Interviewer: The starting design is an antibody Fv against a bacterial barstar (barnase inhibitor) domain-containing protein.

Target: MATVQLAGDRITDWDSFHTESAQAFGFPDFYGRNMDAWVDCLSYLRDDEGMCRFKLKPKEVLTIEISHSADLHKRLPDLVEDVEFCCTAINDRCEDYGEPPVIELVWK

Starting design: VH: EVTLKESGPALVKPTQTLTLTCTFSGFSFNEPGLSVGWIRQPPGKALEWLANIHASDVKVYNPSLKNRLTISKDTSKNQVVLTMTNMDPVDTATYYCARKNDYGFDVWGQGTMVTVSS VL: DIQMTQSPSSLSASVGDRVTITCLASEDIYGNLAWYQQKPGKAPKLLIYAADNLESGVPSRFSGSGSGTDYTLTISSLQPEDFATYYCQQTLKIVTTFGGGTKVEIK

Backbone model:
């Protein structure tokens, strides 16, 4: 139901990734601009008091669409790998509670 | 005052499973941005990060050890538990638990020495 | 993963000396760098976070600097209690890594 787009061609390094993420997800002003903070901000999507603009219903999924992803994968493979690692960790929490994954990562 | 303290066996035989408990006090482990982690240090060697568990219950593991590690928490007991399977003499180290914010591990336990020997 | 290379691996200095320790990251870490002090038989203690912010209770003779891949811990006037091993840590990526350590010996 909920979808957010990140333009992969606007992501040229980790700094731009965190800028694009903070804007797209609506992270708080105190966002730490590291992947630990990224995970924390996205760990409460189905909770009443979250740290981003998305507040999901039970079993609702946030689809994260990242465009120009073939080029992004070539330029920043370690960034892509870390994003996938973090999304998996967030979804693994849902599985521990017997709930469906909360994030669907789509490389366009 | 924020404190963390490690407990568990001082001696483990090869192939056995190690279970370590971190008991903490002085902070609420339900605040966003906090995690508790485990770091080990072989005698005379550098620090190696093992795993973190976030206040949200999201868990992250060192990929080189992922198949051997399980981390969990019990907030009613103020505890974080690490289990490490298939222990080997190379796993002999001091094991620390520490609280992490977005910027680093700001409070550490005293550490517990675990020796893996026949 | 991001490798953190500390130099020197050890050094000897006199009380009152200015000491610098270098931490080199294998890629830009955007100031996501922490410094720890570890005295023999003790747990590490956070000194510096986010490259250049002094943790509460840490003496002002300690300072951090750097950007990109190159980071430095400075002790402006070495004291006898500063005998320790110092570690850097990158906190940019979810898989966090420590440097190999720099042992500081007095005299």
């Amino acid at each position: 139901m909920a979808t957010v787009q990140l333009a992969g061609d606007r992501i040229t390094d980790w700094d731009s990734f965190h800028t694009e993420s903070a804007q797209a997800f609506g992270f708080p002003d105190f966002y730490g601009r590291n992947m630990d903070a990224w995970v924390d901000c996205l760990s409460y999507l189905r909770d009443d008091e979250g740290m981003c603009r998305f507040k999901l219903k039970p079993k609702e999924v946030l689809t994260i669409e990242i465009s120009h992803s073939a080029d992004l994968h070539k330029r920043l493979p370690d960034l892509v790998e870390d994003v996938e690692f973090c999304c998996t960790a967030i979804n693994d929490r849902c599985e521990d509670y017997g709930e469906p994954p909360v994030i669907e990562l789509v490389w366009k | 005052e924020v404190t963390l303290k490690e407990s568990g066996p001082a001696l483990v035989k090869p192939t056995q499973t190690l279970t370590l408990t971190c008991t903490f006090s002085g902070f609420s482990f339900n605040e966003p941005g906090l995690s508790v982690g485990w770091i080990r240090q072989p005698p005379g060697k550098a620090l190696e990060w093992l795993a973190n568990i976030h206040a949200s219950d999201v868990k992250v593991y060192n990929p080189s050890l992922k198949n051997r590690l399980t981390i969990s928490k019990d907030t009613s007991k103020n505890q974080v538990v690490l289990t490490m399977t298939n222990m080997d003499p190379v796993d002999t180290a001091t094991y620390y638990c520490a609280r992490k914010n977005d910027y680093g591990f700001d409070v550490w336990g005293q550490g517990t020495m675990v020796t893996v020997s026949s | 993963d991001i490798q953190m290379t500390q130099s020197p691996s050890s050094l000897s200095a006199s009380v009152g000396d200015r000491v610098t320790i270098t931490c080199l990251a294998s890629e830009d870490i955007y100031g996501n760098l922490a410094w720890y002090q570890q005295k023999p038989g003790k747990a590490p203690k956070l000194l510096i976070y986010a490259a250049d912010n002094l943790e509460s209770g840490v003496p002002s003779r300690f300072s951090g600097s750097g950007s990109g891949t190159d980071y430095t811990l400075t002790i402006s006037s070495l004291q006898p209690e500063d005998f320790a091993t110092y570690y850097c840590q990158q906190t940019l990526k979810i898989v966090t890594t420590f440097g190999g350590g720099t042992k500081v010996e007095i005299k």

How does it sit?

Designer: All structures and binding effects here are computed rather than measured. Antibody residues carry HC or LC, for heavy or light chain, and unlabelled residues are the target's. Numbering runs sequentially along each chain.

The Fv covers an acidic surface. HC His54 hydrogen-bonds to Asp36 and Asp40, HC Lys100 forms a salt bridge with Asp36, and HC Asp102 lies near both carboxylates. CDR-H2 extends toward Tyr44, Arg93 and Tyr97, while the LC loops meet Trp14, Met35, Asp82 and Phe85.

Interviewer: What happens with HC Asp57Trp?

Designer: It is predicted to be tolerated, and the starting design remains the current lead. In CDR-H2, the aspartate hydrogen-bonds to Tyr97. Tryptophan gives up that bond and rests against Arg93 and Tyr97, while the bonds from HC His54 to Asp36 and HC Ser56 to Tyr44 disappear. Added surface may offset the polar losses.

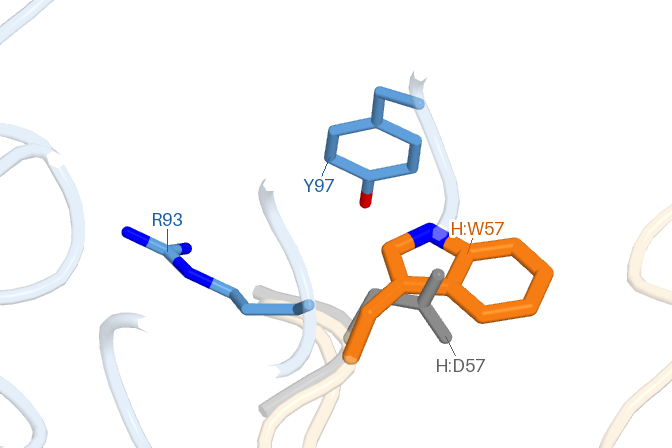
HC Asp57Trp beside Arg93 and Tyr97, with the old side chain gray, the new one orange and target residues blue. Here and below, any dashes link polar atoms that lie close in one sampled model; the text follows the consensus of the predictions, so the two can differ.

Interviewer: And HC Gly33His, in CDR-H1?

Designer: The calculation is indifferent. Glycine only grazes Asp40, whereas histidine bonds to it through backbone and side chain and reaches Phe30 and Met51. The contacts don't explain why this brings no gain.

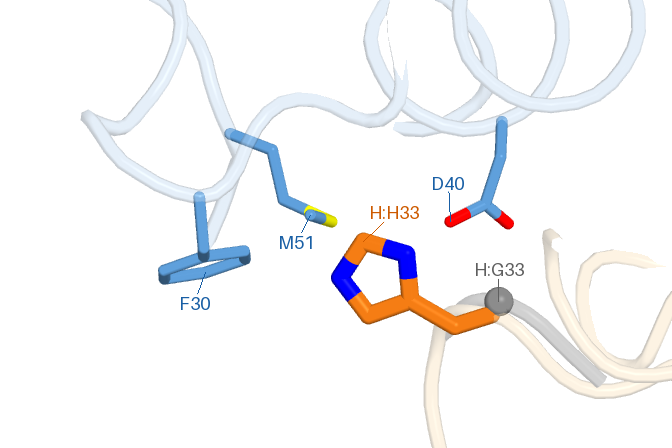
HC Gly33His with Phe30, Asp40 and Met51.

Interviewer: What does HC Ser56Arg do?

Designer: The modelled interface holds level. Serine's backbone bonds to Tyr44 and Arg93. With arginine, the backbone bonds to Tyr97 instead, and the side chain forms a salt bridge with Asp47 but approaches the positive Arg93. Asp40 also trades its bond with HC His54 for one with HC Gly33. Gains and costs plausibly cancel.

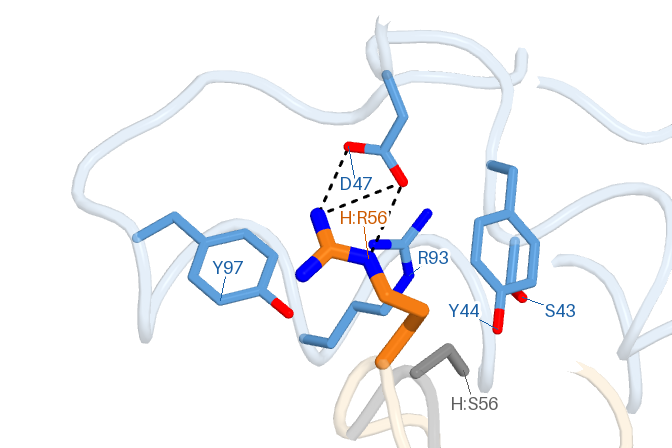
HC Ser56Arg among Ser43, Tyr44, Asp47, Arg93 and Tyr97.

Interviewer: How about HC Asp57Phe?

Designer: This too is predicted to be tolerated, without benefit. Phenylalanine leaves Tyr97 for Arg93, HC Ser56 loses its bond to Tyr44, and HC Tyr103 meets Gly32. Neither aromatic replacement outdoes the aspartate.

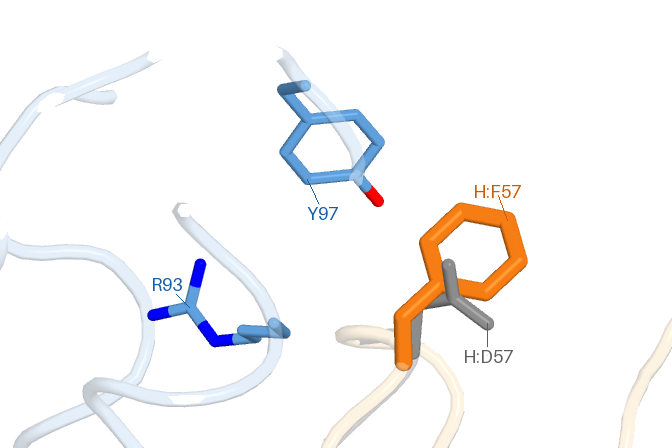
HC Asp57Phe near Arg93 and Tyr97.

Interviewer: What comes of HC Asp102Glu, in CDR-H3?

Designer: It is neither favored nor disfavored. Glutamate avoids the close approach to Asp36 and Asp40, but loses the backbone bond to Asn34 and only brushes that residue and Gly32. HC Gly33 gains a bond to Asp40. The loop still brings a negative charge to an acidic patch.

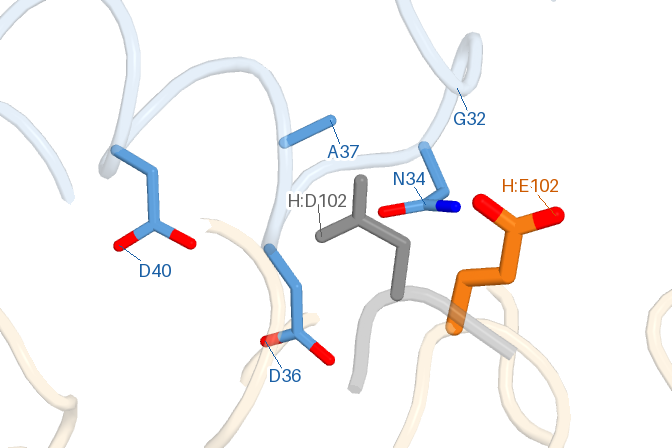
HC Asp102Glu with Gly32, Asn34, Asp36, Ala37 and Asp40.

Interviewer: And HC His54Trp?

Designer: The modelled interface improves, and this becomes the current lead. Histidine's hydrogen bonds give way to a broad ring lying across Asp36, Val39 and Asp40. HC Val58 loses touch with Val39, and the HC Gly33 backbone bonds to Asp40. Covering this stretch of helix seems worth more than the old bonds, for which water can compete.

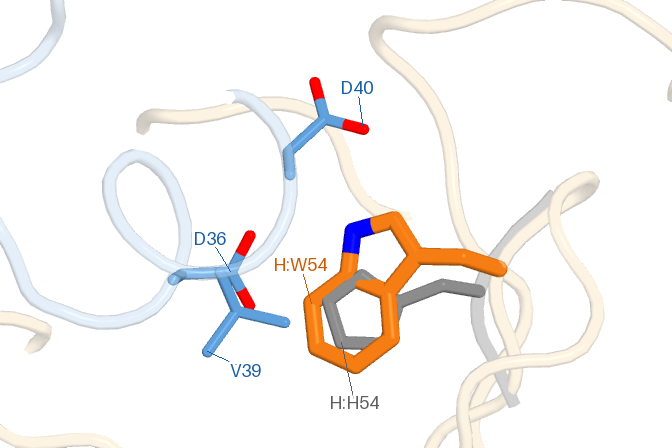
HC His54Trp against Asp36, Val39 and Asp40.

Interviewer: What about LC Ile94Val, in CDR-L3?

Designer: It is predicted to be tolerated, but is not carried forward. Isoleucine touches Met35, Asp36, Asp82, Phe85 and Cys86, with a backbone bond to Asp82. The shorter valine keeps only Met35 and Asp36. Why that loss costs so little is unclear from the contacts.

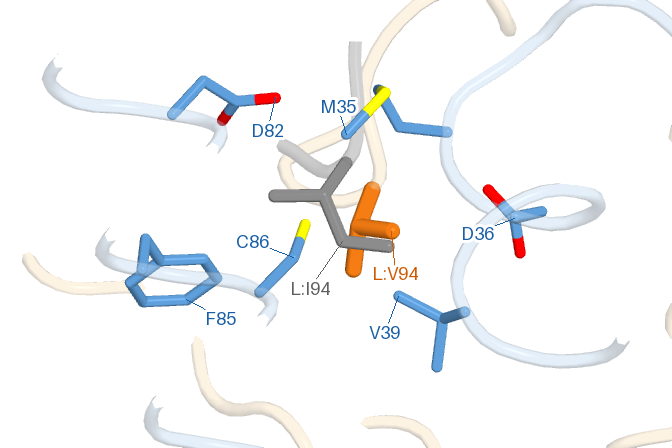
LC Ile94Val with Met35, Asp36, Asp82, Phe85 and Cys86.

Interviewer: How does LC Leu92Ile fare?

Designer: The calculation disfavors it, so leucine stays. Both residues lie against Trp14 and bond backbone to backbone with Met35. Isoleucine adds contact with Asn34, while LC Glu27 gains a bond to Trp14 and LC Tyr30 to Asp13. HC Ser56 loses its bond to Tyr44. Branching next to the backbone might strain the loop, but the contacts give no clear cause.

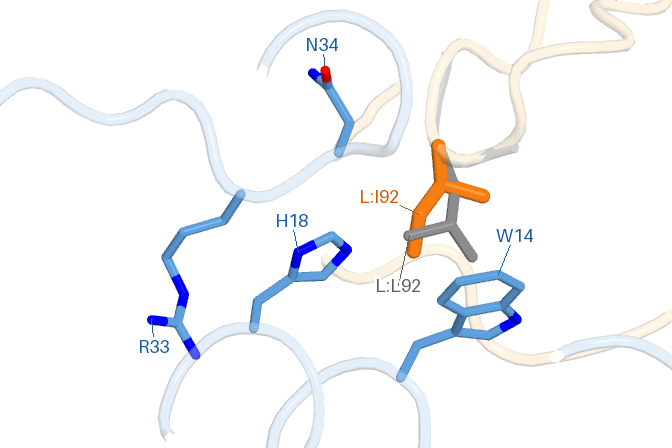
LC Leu92Ile near Trp14, His18, Arg33 and Asn34.

Interviewer: What is the result of HC Asp102Trp?

Designer: It is predicted to be advantageous and joins the current lead. Aspartate holds a negative charge near Asp40. Tryptophan hydrogen-bonds to that residue instead, keeps the backbone bond to Asn34, and nestles among Phe30, Tyr31, Gly32, Ala37, Cys41 and Met51. HC Ser56 also reaches Ser43, and HC Tyr103 reaches Gly32. Relief of repulsion, added burial or both could be responsible.

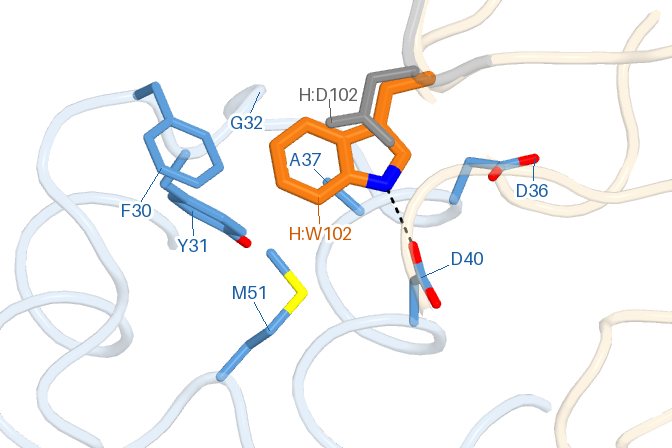
HC Asp102Trp among Phe30, Tyr31, Gly32, Ala37, Asp40 and Met51.

Interviewer: And LC Lys93Arg?

Designer: The calculation favors this step, and the current lead takes it up. Lysine lies against Trp14 and Asp82 without a salt bridge. Arginine keeps those contacts and forms salt bridges with Asp78 and Asp82, probably because its wide guanidinium group can span both carboxylates.

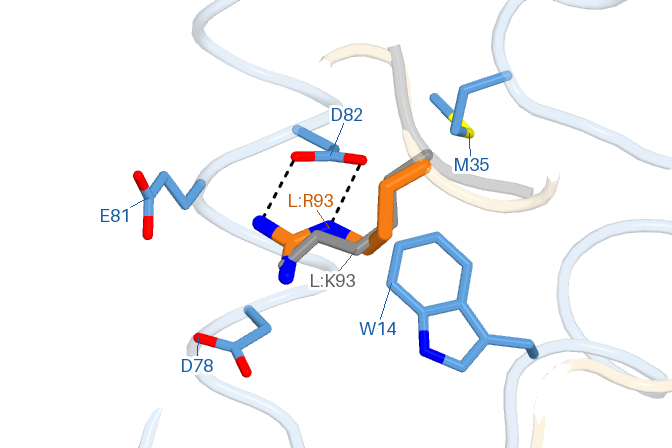
LC Lys93Arg with Trp14, Met35, Asp78, Glu81 and Asp82.

Interviewer: What does HC Gly33Tyr give?

Designer: The modelled interface is about as good as before, so glycine stays. Both residues bond to Asp40 through the backbone, and the ring finds no steady contact of its own.

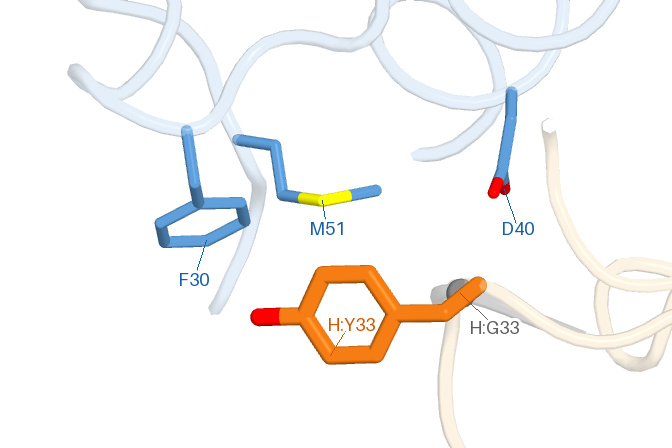
HC Gly33Tyr beside Phe30, Asp40 and Met51.

Interviewer: How about HC Lys100His, in CDR-H3?

Designer: It is predicted to be tolerated, and the current lead keeps lysine. Histidine replaces the salt bridge to Asp36 with a hydrogen bond and close contact, suggesting that a polar partner can serve without a full positive charge.

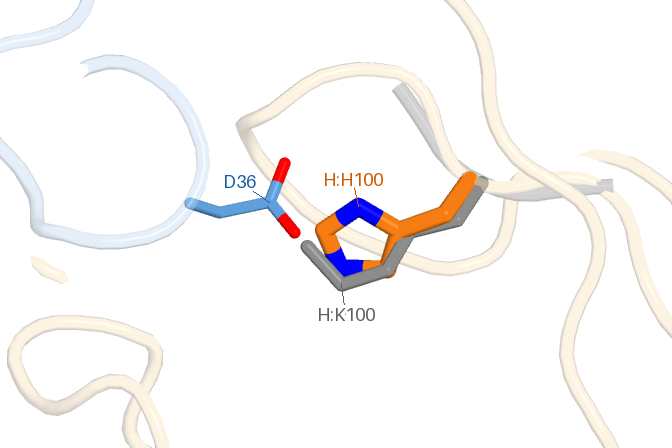
HC Lys100His next to Asp36.

Interviewer: What happens with LC Ile94Tyr?

Designer: The modelled interface deteriorates, and the edit is dropped. Tyrosine still touches Asp82, Phe85 and Cys86, but loses Met35 and the backbone bond to Asp82. Valine also lacks that bond without penalty, so excess bulk or the lost Met35 contact is the likelier cause.

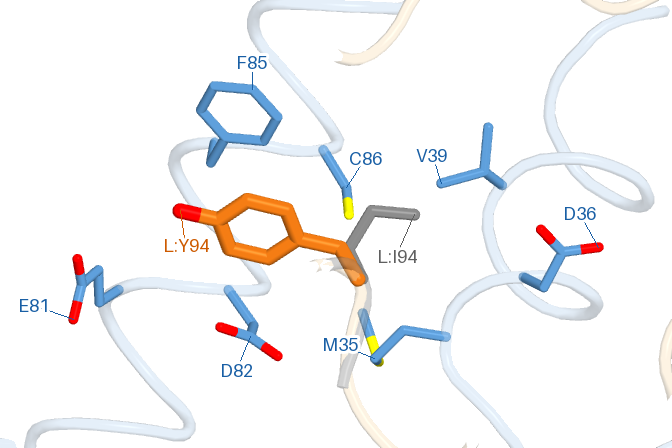
LC Ile94Tyr among Met35, Glu81, Asp82, Phe85 and Cys86.

Interviewer: And LC Tyr30Phe, in CDR-L1?

Designer: The calculation sees little difference, and tyrosine remains. Either ring rests on Asp13, Trp14 and Asp15, so the hydroxyl looks dispensable, although LC Ile94 loses its packing against Asp82.

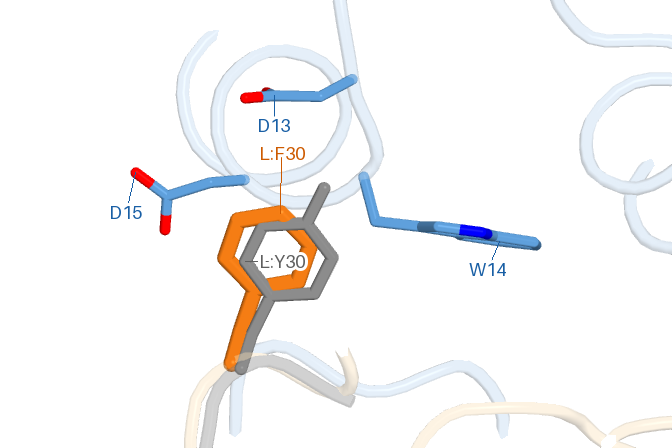
LC Tyr30Phe with Asp13, Trp14 and Asp15.

Interviewer: What about HC Asn52Ser?

Designer: It is predicted to be neutral and is not kept. This CDR-H2 asparagine scarcely reaches Asp36, and serine has no lasting target contact, so there seems little to lose.

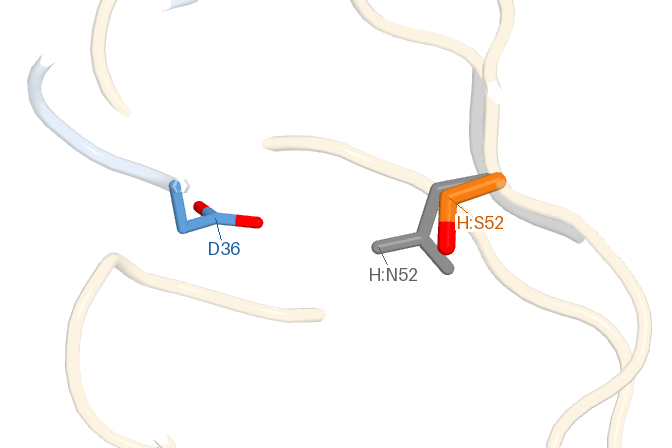
HC Asn52Ser near Asp36.

Interviewer: How does HC Trp102Gln fare?

Designer: It is predicted to be tolerated, though tryptophan stays in the current lead. Glutamine keeps the backbone bond to Asn34, touches Ala37 and bonds to the Gly32 backbone, but gives up most of the ring's contacts. Since glutamine matches tryptophan, while glutamate on an earlier design only matches aspartate, removing the negative charge probably matters more than adding bulk.

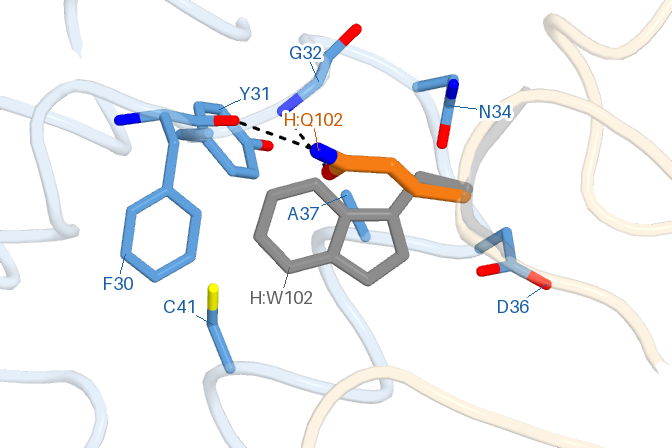
HC Trp102Gln with Phe30, Tyr31, Gly32, Asn34, Ala37 and Cys41.

Interviewer: Which design comes out best overall?

Designer: The one carrying HC His54Trp/Asp102Trp and LC Lys93Arg, which is predicted to be far better than the start, with a confidently modelled interface.

Final design: VH: EVTLKESGPALVKPTQTLTLTCTFSGFSFNEPGLSVGWIRQPPGKALEWLANIWASDVKVYNPSLKNRLTISKDTSKNQVVLTMTNMDPVDTATYYCARKNWYGFDVWGQGTMVTVSS VL: DIQMTQSPSSLSASVGDRVTITCLASEDIYGNLAWYQQKPGKAPKLLIYAADNLESGVPSRFSGSGSGTDYTLTISSLQPEDFATYYCQQTLRIVTTFGGGTKVEIK

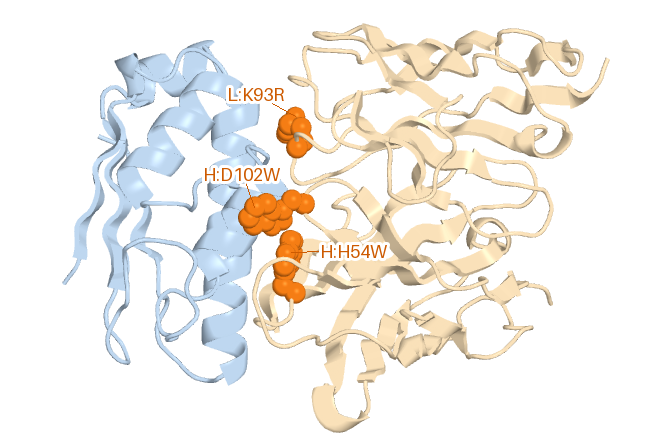
The final complex, with the target pale blue, the binder pale orange and side chains that differ from the start as orange spheres.

Interviewer: What does this target want from a binder?

Designer: The predictions favor a broad aromatic ring at HC 54 over Asp36, Val39 and Asp40, an uncharged hydrogen-bonding residue such as tryptophan or glutamine at HC 102, and arginine at LC 93 between Asp78 and Asp82. Around these, they support a polar partner for Asp36 at HC 100, leucine at LC 92 against Trp14, and a compact aliphatic side chain at LC 94 against Met35. Larger residues at HC 33, 56 and 57 bring no computed gain. The calculation argues against a negative charge at HC 102, isoleucine at LC 92 and a bulky tyrosine at LC 94.